The target is the UPF0102 protein Dvul_2148 from Nitratidesulfovibrio vulgaris.

Target sequence: MVDARHATGQHGEDEAAALLQRTGHRIIARNWRHGGLELDIICETGDTIVFVEVKTRAAHGLTSPTDALTHQKRHRLIRAARAWLAAADAWDRACRFDLVCVTQRGATCTLEHITDAFDLTETLGGGDTSWQPW

Starting minibinder sequence: MPRPEQRYTFYLIVPDPDSGREVILEIRVRENRRTGELEVAHRDVDTGEVSVEPADEFAERYDIELSLEDYRRTGDGARRVRLRLRRR

Predicted starting complex, target first:
């Protein structure tokens, strides 16, 4: 059984992936899951791994794109990114988090790409010293 | 030197009226410092072709609304543009 919300989210993610590919990114994975953690899009540009969260919004929404990234969501995203880096043995790669906000209305789509949406260094240093020595 | 800035980049995806293919336009907006009016530069991400026009003409062409937000409140002062489809 397919949820209408799930189908809508997949369409917005498809548009985000197309944008990333056509703006110099190579898609590594989409909808990556590990132990209840999820990453929408993982891609690379140059030597940098980019973890991309996709937010699909109604056309008349008034909230700021960054309002969708609560502290709890940020922590979950960072945990997911660390899990991916471990699985891919990619700890020596520079990485960042981006946000893509998609608004669809008919044949027209507005996307906002926010690079470096939050600071991984600040969260990684926050009180958990045994987890990442690098 | 200052750290690299967080970047907000806006895109508009529209069908090409002739072919129906999706065109992705990178959108940049600035104020004309002599007149205070907004100008829009848009670049086709595939071809690199750039056009510059008054923001109100761009907004009418694609049936969108443009607004500026002061990003300084959340970062290092970069200006931010919000695009919305026009209500008609």
């Amino acid at each position: 059984m397919v949820d209408a919300r799930h189908a809508t989210g997949q369409h917005g993610e498809d548009e985000a992936a197309a944008l990333l590919q056509r703006t110099g990114h190579r898609i590594i994975a989409r909808n990556w899951r590990h132990g209840g953690l999820e990453l929408d899009i993982i891609c690379e540009t140059g030597d940098t791994i980019v973890f991309v969260e996709v937010k699909t919004r109604a056309a008349h929404g008034l909230t700021s794109p960054t309002d969708a990234l609560t502290h709890q969501k940020r922590h979950r995203l960072i945990r997911a990114a660390r899990a991916w880096l471990a699985a891919a043995d990619a700890w020596d790669r520079a990485c960042r988090f981006d946000l893509v906000c998609v608004t669809q209305r008919g044949a027209t789509c507005t996307l906002e790409h926010i690079t470096d949406a939050f600071d991984l260094t600040e969260t990684l240093g926050g009180g958990d010293t045994s987890w990442q020595p690098w | 030197m200052p750290r690299p800035e967080q970047r907000y980049t806006f895109y508009l995806i529209v069908p090409d009226p002739d072919s129906g293919r999706e065109v992705i336009l990178e959108i940049r907006v600035r104020e004309n410092r002599r007149t205070g009016e907004l100008e829009v530069a848009h670049r086709d991400v595939d071809t690199g072709e750039v056009s510059v026009e008054p923001a109100d003409e761009f907004a009418e062409r694609y049936d969108i609304e443009l607004s500026l937000e002061d990003y300084r409140r959340t970062g290092d002062g970069a200006r931010r543009v919000r695009l919305r489809l026009r209500r008609r």

All structures and outcomes described here are computed predictions, and none has been checked by experiment.

What does V23D do in the binder's second strand? It is predicted to be neutral, so the starting design remains the baseline. Valine and aspartate both merely graze the target's R22, which suggests that the new charge is poorly placed to pair with that arginine.

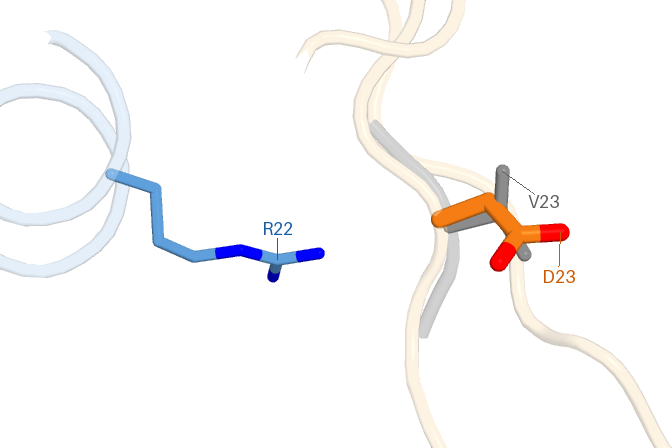
V23D beside target R22, with the old side chain in gray, the new one in orange and the target's residues in blue. The close-ups each come from a single predicted structure, whose polar contacts are dashed; only those that persist from model to model count as bonds in the text.

How does E22I fare, one position earlier? This candidate ranks worse and is dropped. The binder's E22 lies near the like-charged target E15, and its backbone hydrogen-bonds to target R22. Removing the charge might seem useful, but the isoleucine version cannot be placed reliably on the target, so contacts do not explain the setback.

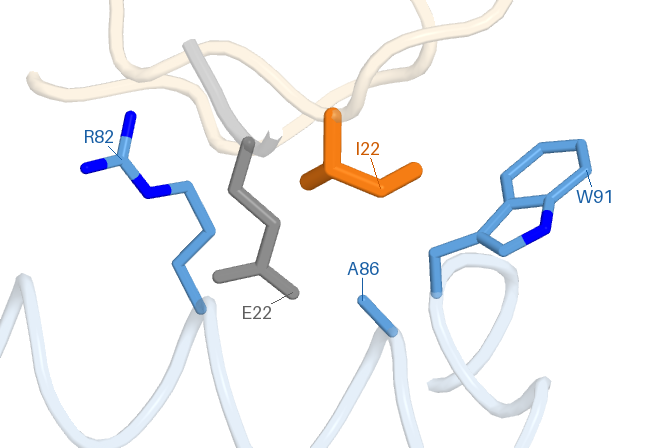
E22I with target R82, A86 and W91, the old binder laid onto the new pose.

What about T9A+P15Y+L85W? It probably comes out behind in the prediction, and the baseline stands. In the binder's first strand, T9 pairs backbones with target H113 and P15 rests against A107, while L85 in its second helix meets target R105 and T108. The candidate's placement is uncertain, and no single substitution can be blamed.

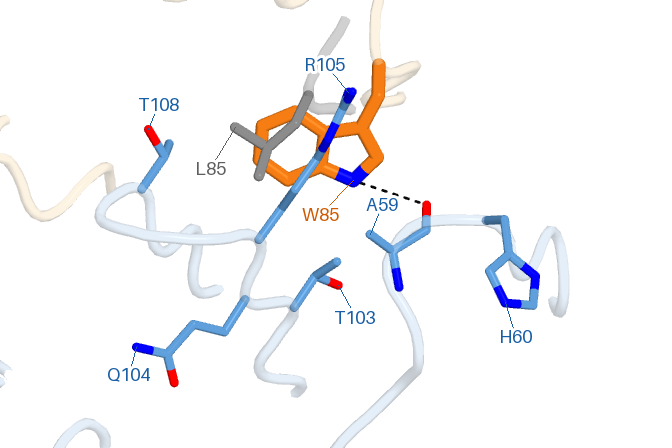
L85W with target residues including H60, R105 and T108, the old binder laid onto the new pose.

What follows from Y11F+I13M+I24E, spanning the first two strands? The modelled interaction gets far weaker, and the set is discarded. In the baseline, binder Y11, I13 and I24 together cover target E15, L19, R22, T23, C109 and L111. A charge beside the nonpolar L19 could be costly, but the substitutions come together and yield no dependable structure to check.

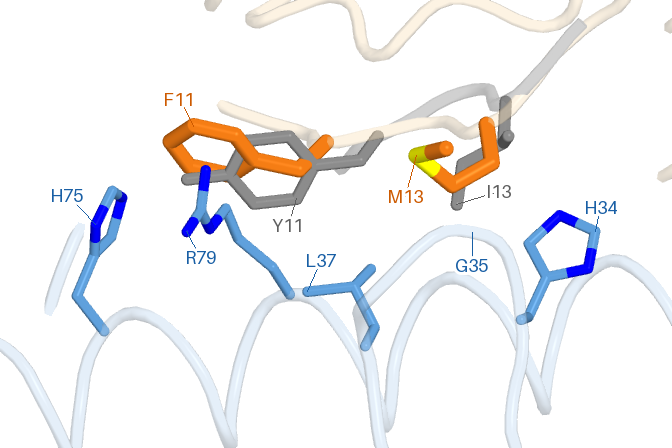
I13M and Y11F with target H34, G35, L37, H75 and R79, the old binder laid onto the new pose.

How does L12F in the first strand compare? It is predicted to be deleterious and is not kept. The binder's L12 only brushes target T108, C109 and T110. A rigid ring may fit poorly beside the paired strands, though the new arrangement is too uncertain to show this.

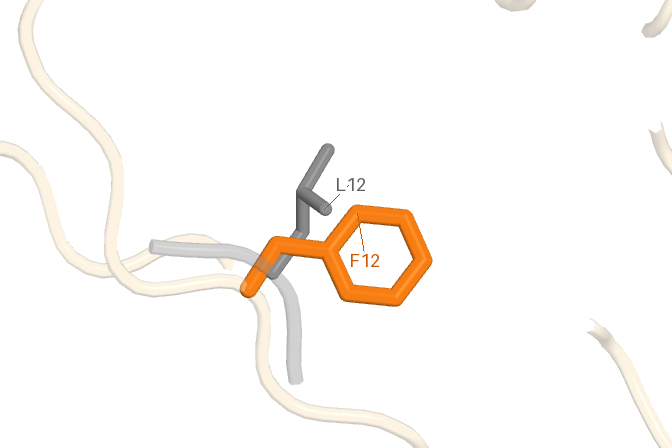
L12F, with the old binder laid onto the new pose and no target residue near enough to draw.

What happens with Q6R, in the loop before the first strand? It comes out ahead in the prediction and becomes the baseline. Glutamine lies against target I114 and hydrogen-bonds to the backbone of A117. Arginine keeps both contacts, packs against A117 and adds a hydrogen bond to the backbone of target D116. Its length and hydrogen-bond donors plausibly suit this loop's carbonyls.

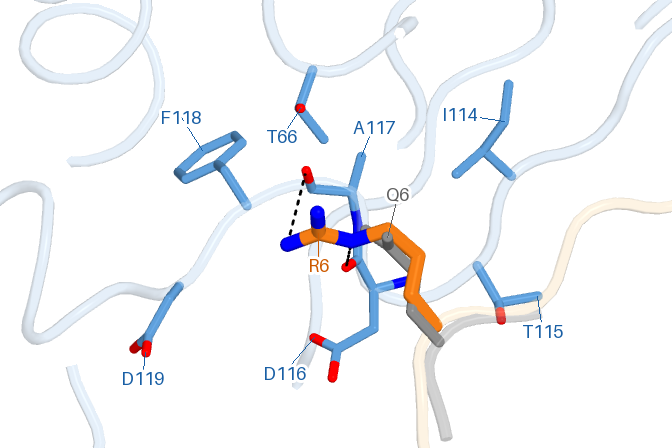
Q6R with target T66 and the stretch from I114 to D119.

And R6V, at the same position? This candidate ranks far worse, so arginine stays. With valine, the binder has no trustworthy placement. Both glutamine and arginine hydrogen-bond to the target's loop, and a short, nonpolar side chain presumably cannot replace them.

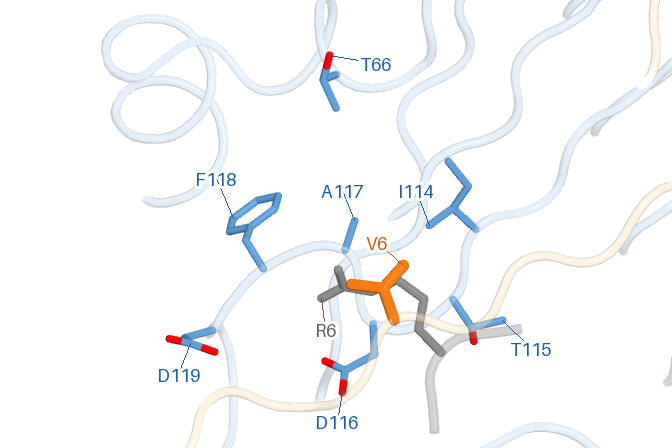
R6V with target T66 and the stretch from I114 to D119.

What is the effect of R88Y at the binder's C-terminus? It is predicted to be harmless but no help, and is not adopted. Arginine hardly reaches target R105, whereas tyrosine lies against H60 and R105 and hydrogen-bonds to the latter. Binder I13 and L85 lose contact with target E15 and T108, respectively, which may offset the gain.

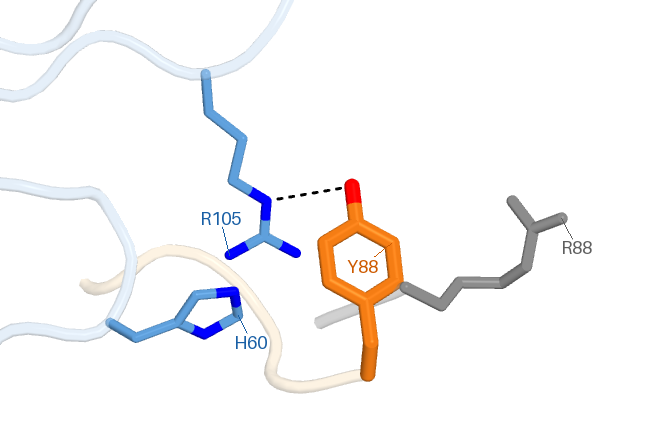
R88Y with target H60 and R105.

Where does L85K, in the second helix, rank? About level with the baseline, which is retained. Leucine touches target Q104, R105, T108 and T110, while lysine keeps only R105. Other contacts come and go, including a new hydrogen bond from binder Y71 to target E112. The leucine's packing appears dispensable here.

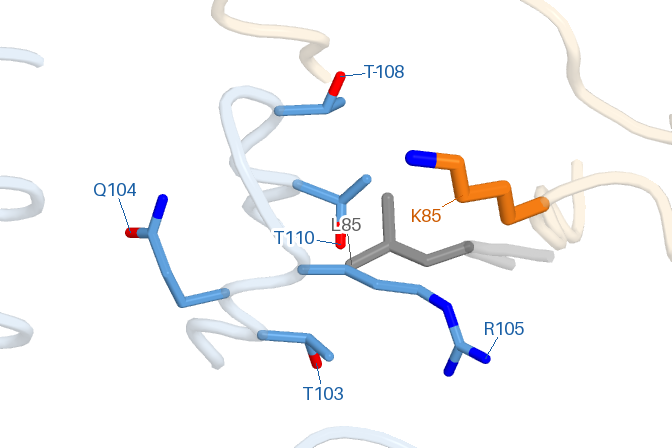
L85K with target T103, Q104, R105, T108 and T110.

What does T9Y do in the first strand? It is predicted to be beneficial and joins Q6R in the baseline. The backbone hydrogen bond to target H113 persists, and tyrosine now lies against T115, probably adding buried surface across the paired strands. Farther away, the backbone of binder D63 hydrogen-bonds to target R105, and binder R87 meets target H60.

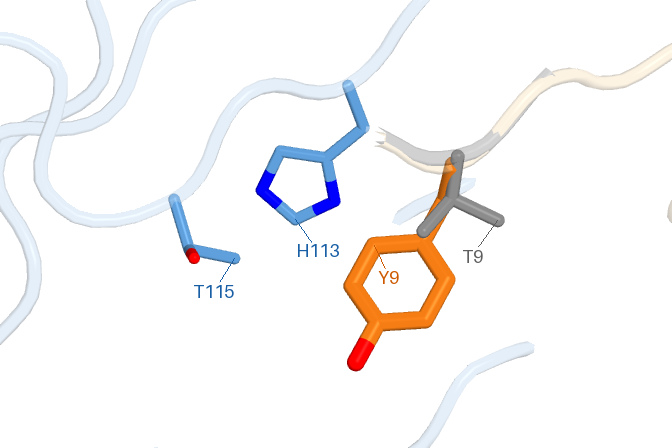
T9Y with target H113 and T115.

How does I24L fare in the second strand? The modelled interaction is essentially unchanged, and the baseline keeps isoleucine. Either side chain sits against target L19 and R22, suggesting that this patch of helix accepts both nonpolar shapes.

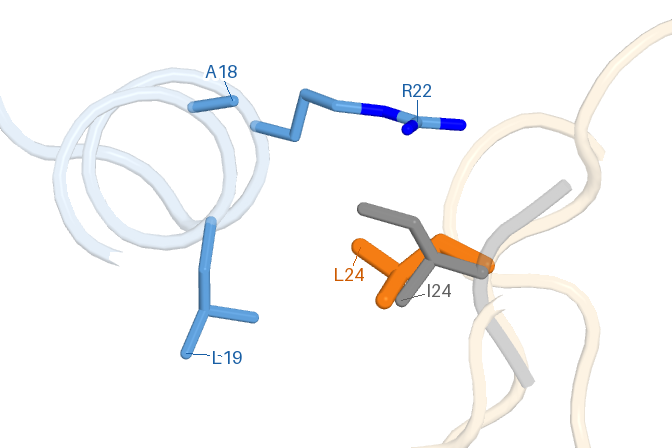
I24L with target A18, L19 and R22.

What about I24L+T74I+L83E, which adds two substitutions in the second helix? It ranks far better, and all three enter the baseline. Binder position 24 still touches target L19 and R22, position 74 has no consistent target contact before or after, and L83E gives up a contact with target T110.

The binder also shifts on the target. Its Y8 gains packing and a hydrogen bond with target E112, its F10 meets target T110, and its E22 no longer sits near the like-charged target E15. Meanwhile, its R6 loses the I114 contact and the A117 hydrogen bond. Since I24L alone is neutral, the gain seems to need one or both helix substitutions, perhaps acting through this repositioning.

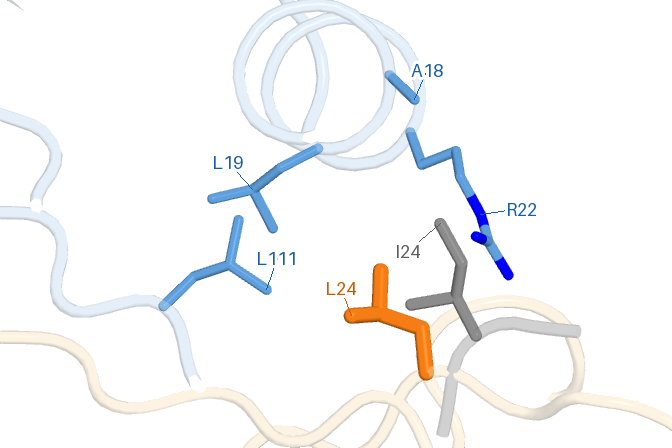
I24L within the triple substitution, with target A18, L19, R22 and L111.

What comes of V14L in the first strand? It probably ranks worse and is left out. Both residues rest against target T108, and the binder's R3 and E5 even gain contacts with the target's C-terminal region. The contacts offer no clear explanation.

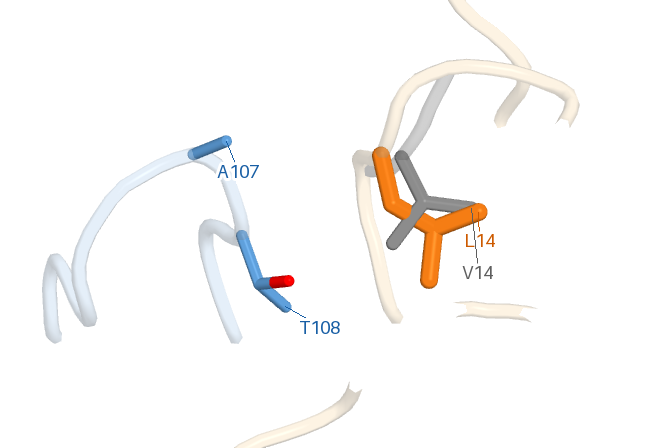
V14L with target A107 and T108.

How does V14L+D46E+L66F compare, with two loop substitutions added? It probably comes out behind in the prediction, leaving the baseline in place. Binder L14 still meets target T108, E46 preserves the salt bridge to target R22, and F66 reaches target T110 as well as R105. As the binder shifts, its R7 gains a salt bridge to target D119, but its I13 leaves target C109 and its E22 returns near target E15. These last changes may contribute, though V14L could account for the result alone.

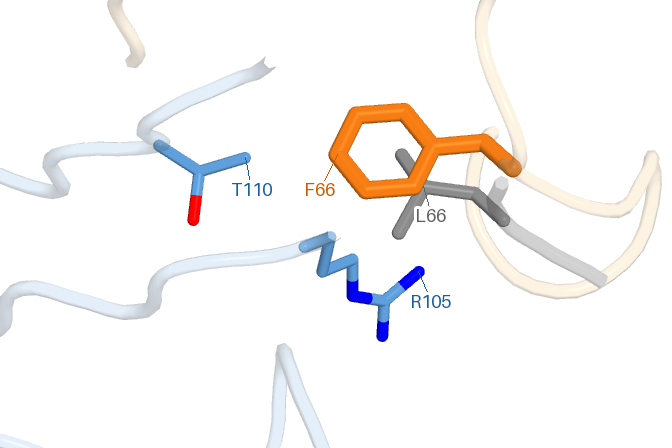
L66F with target R105 and T110.

The best design overall carries Q6R+T9Y+I24L+T74I+L83E. It ranks far better than the start, and its interface is predicted with confidence.

Final sequence: MPRPERRYYFYLIVPDPDSGREVLLEIRVRENRRTGELEVAHRDVDTGEVSVEPADEFAERYDIELSLEDYRRIGDGARRVRERLRRR

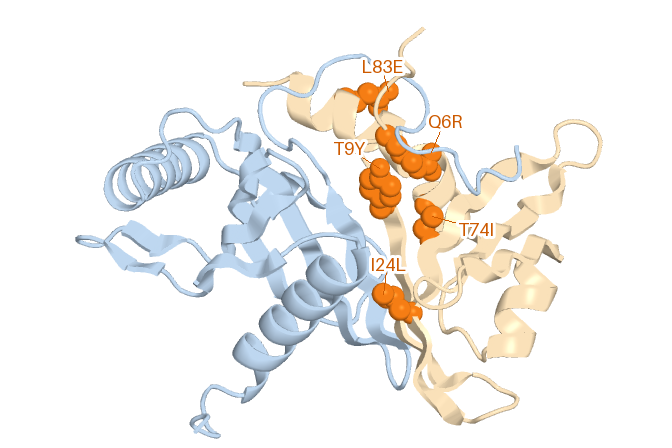
The final complex, with the target in pale blue, the binder in pale orange and the substituted side chains as orange spheres.

The predictions favor a binder strand that pairs with the target's edge, with backbone hydrogen bonds from binder positions 7, 9, 11 and 13 to target T115, H113, L111 and C109. Aromatic side chains line this strand: Y8 against target E112 and I114, Y9 against T115, F10 against T110 and E112, and Y11 against L19, T23 and L111. The binder's aliphatic L12, I13 and V14 continue the packing. Leucine or isoleucine at binder position 24 covers target L19 and R22, while binder R7 and D46 form salt bridges with target D116 and R22, respectively. Arginine ranks best of the residues tried at binder position 6, although its early contacts do not persist in the final structure. Binder I74 and E83 are favored as a pair alongside L24, without steadily touching the target.

The predictions argue against valine at binder position 6, phenylalanine at 12, isoleucine at 22 and probably leucine at 14. A charge at position 24 is also suspect, though that evidence comes only from a combined substitution.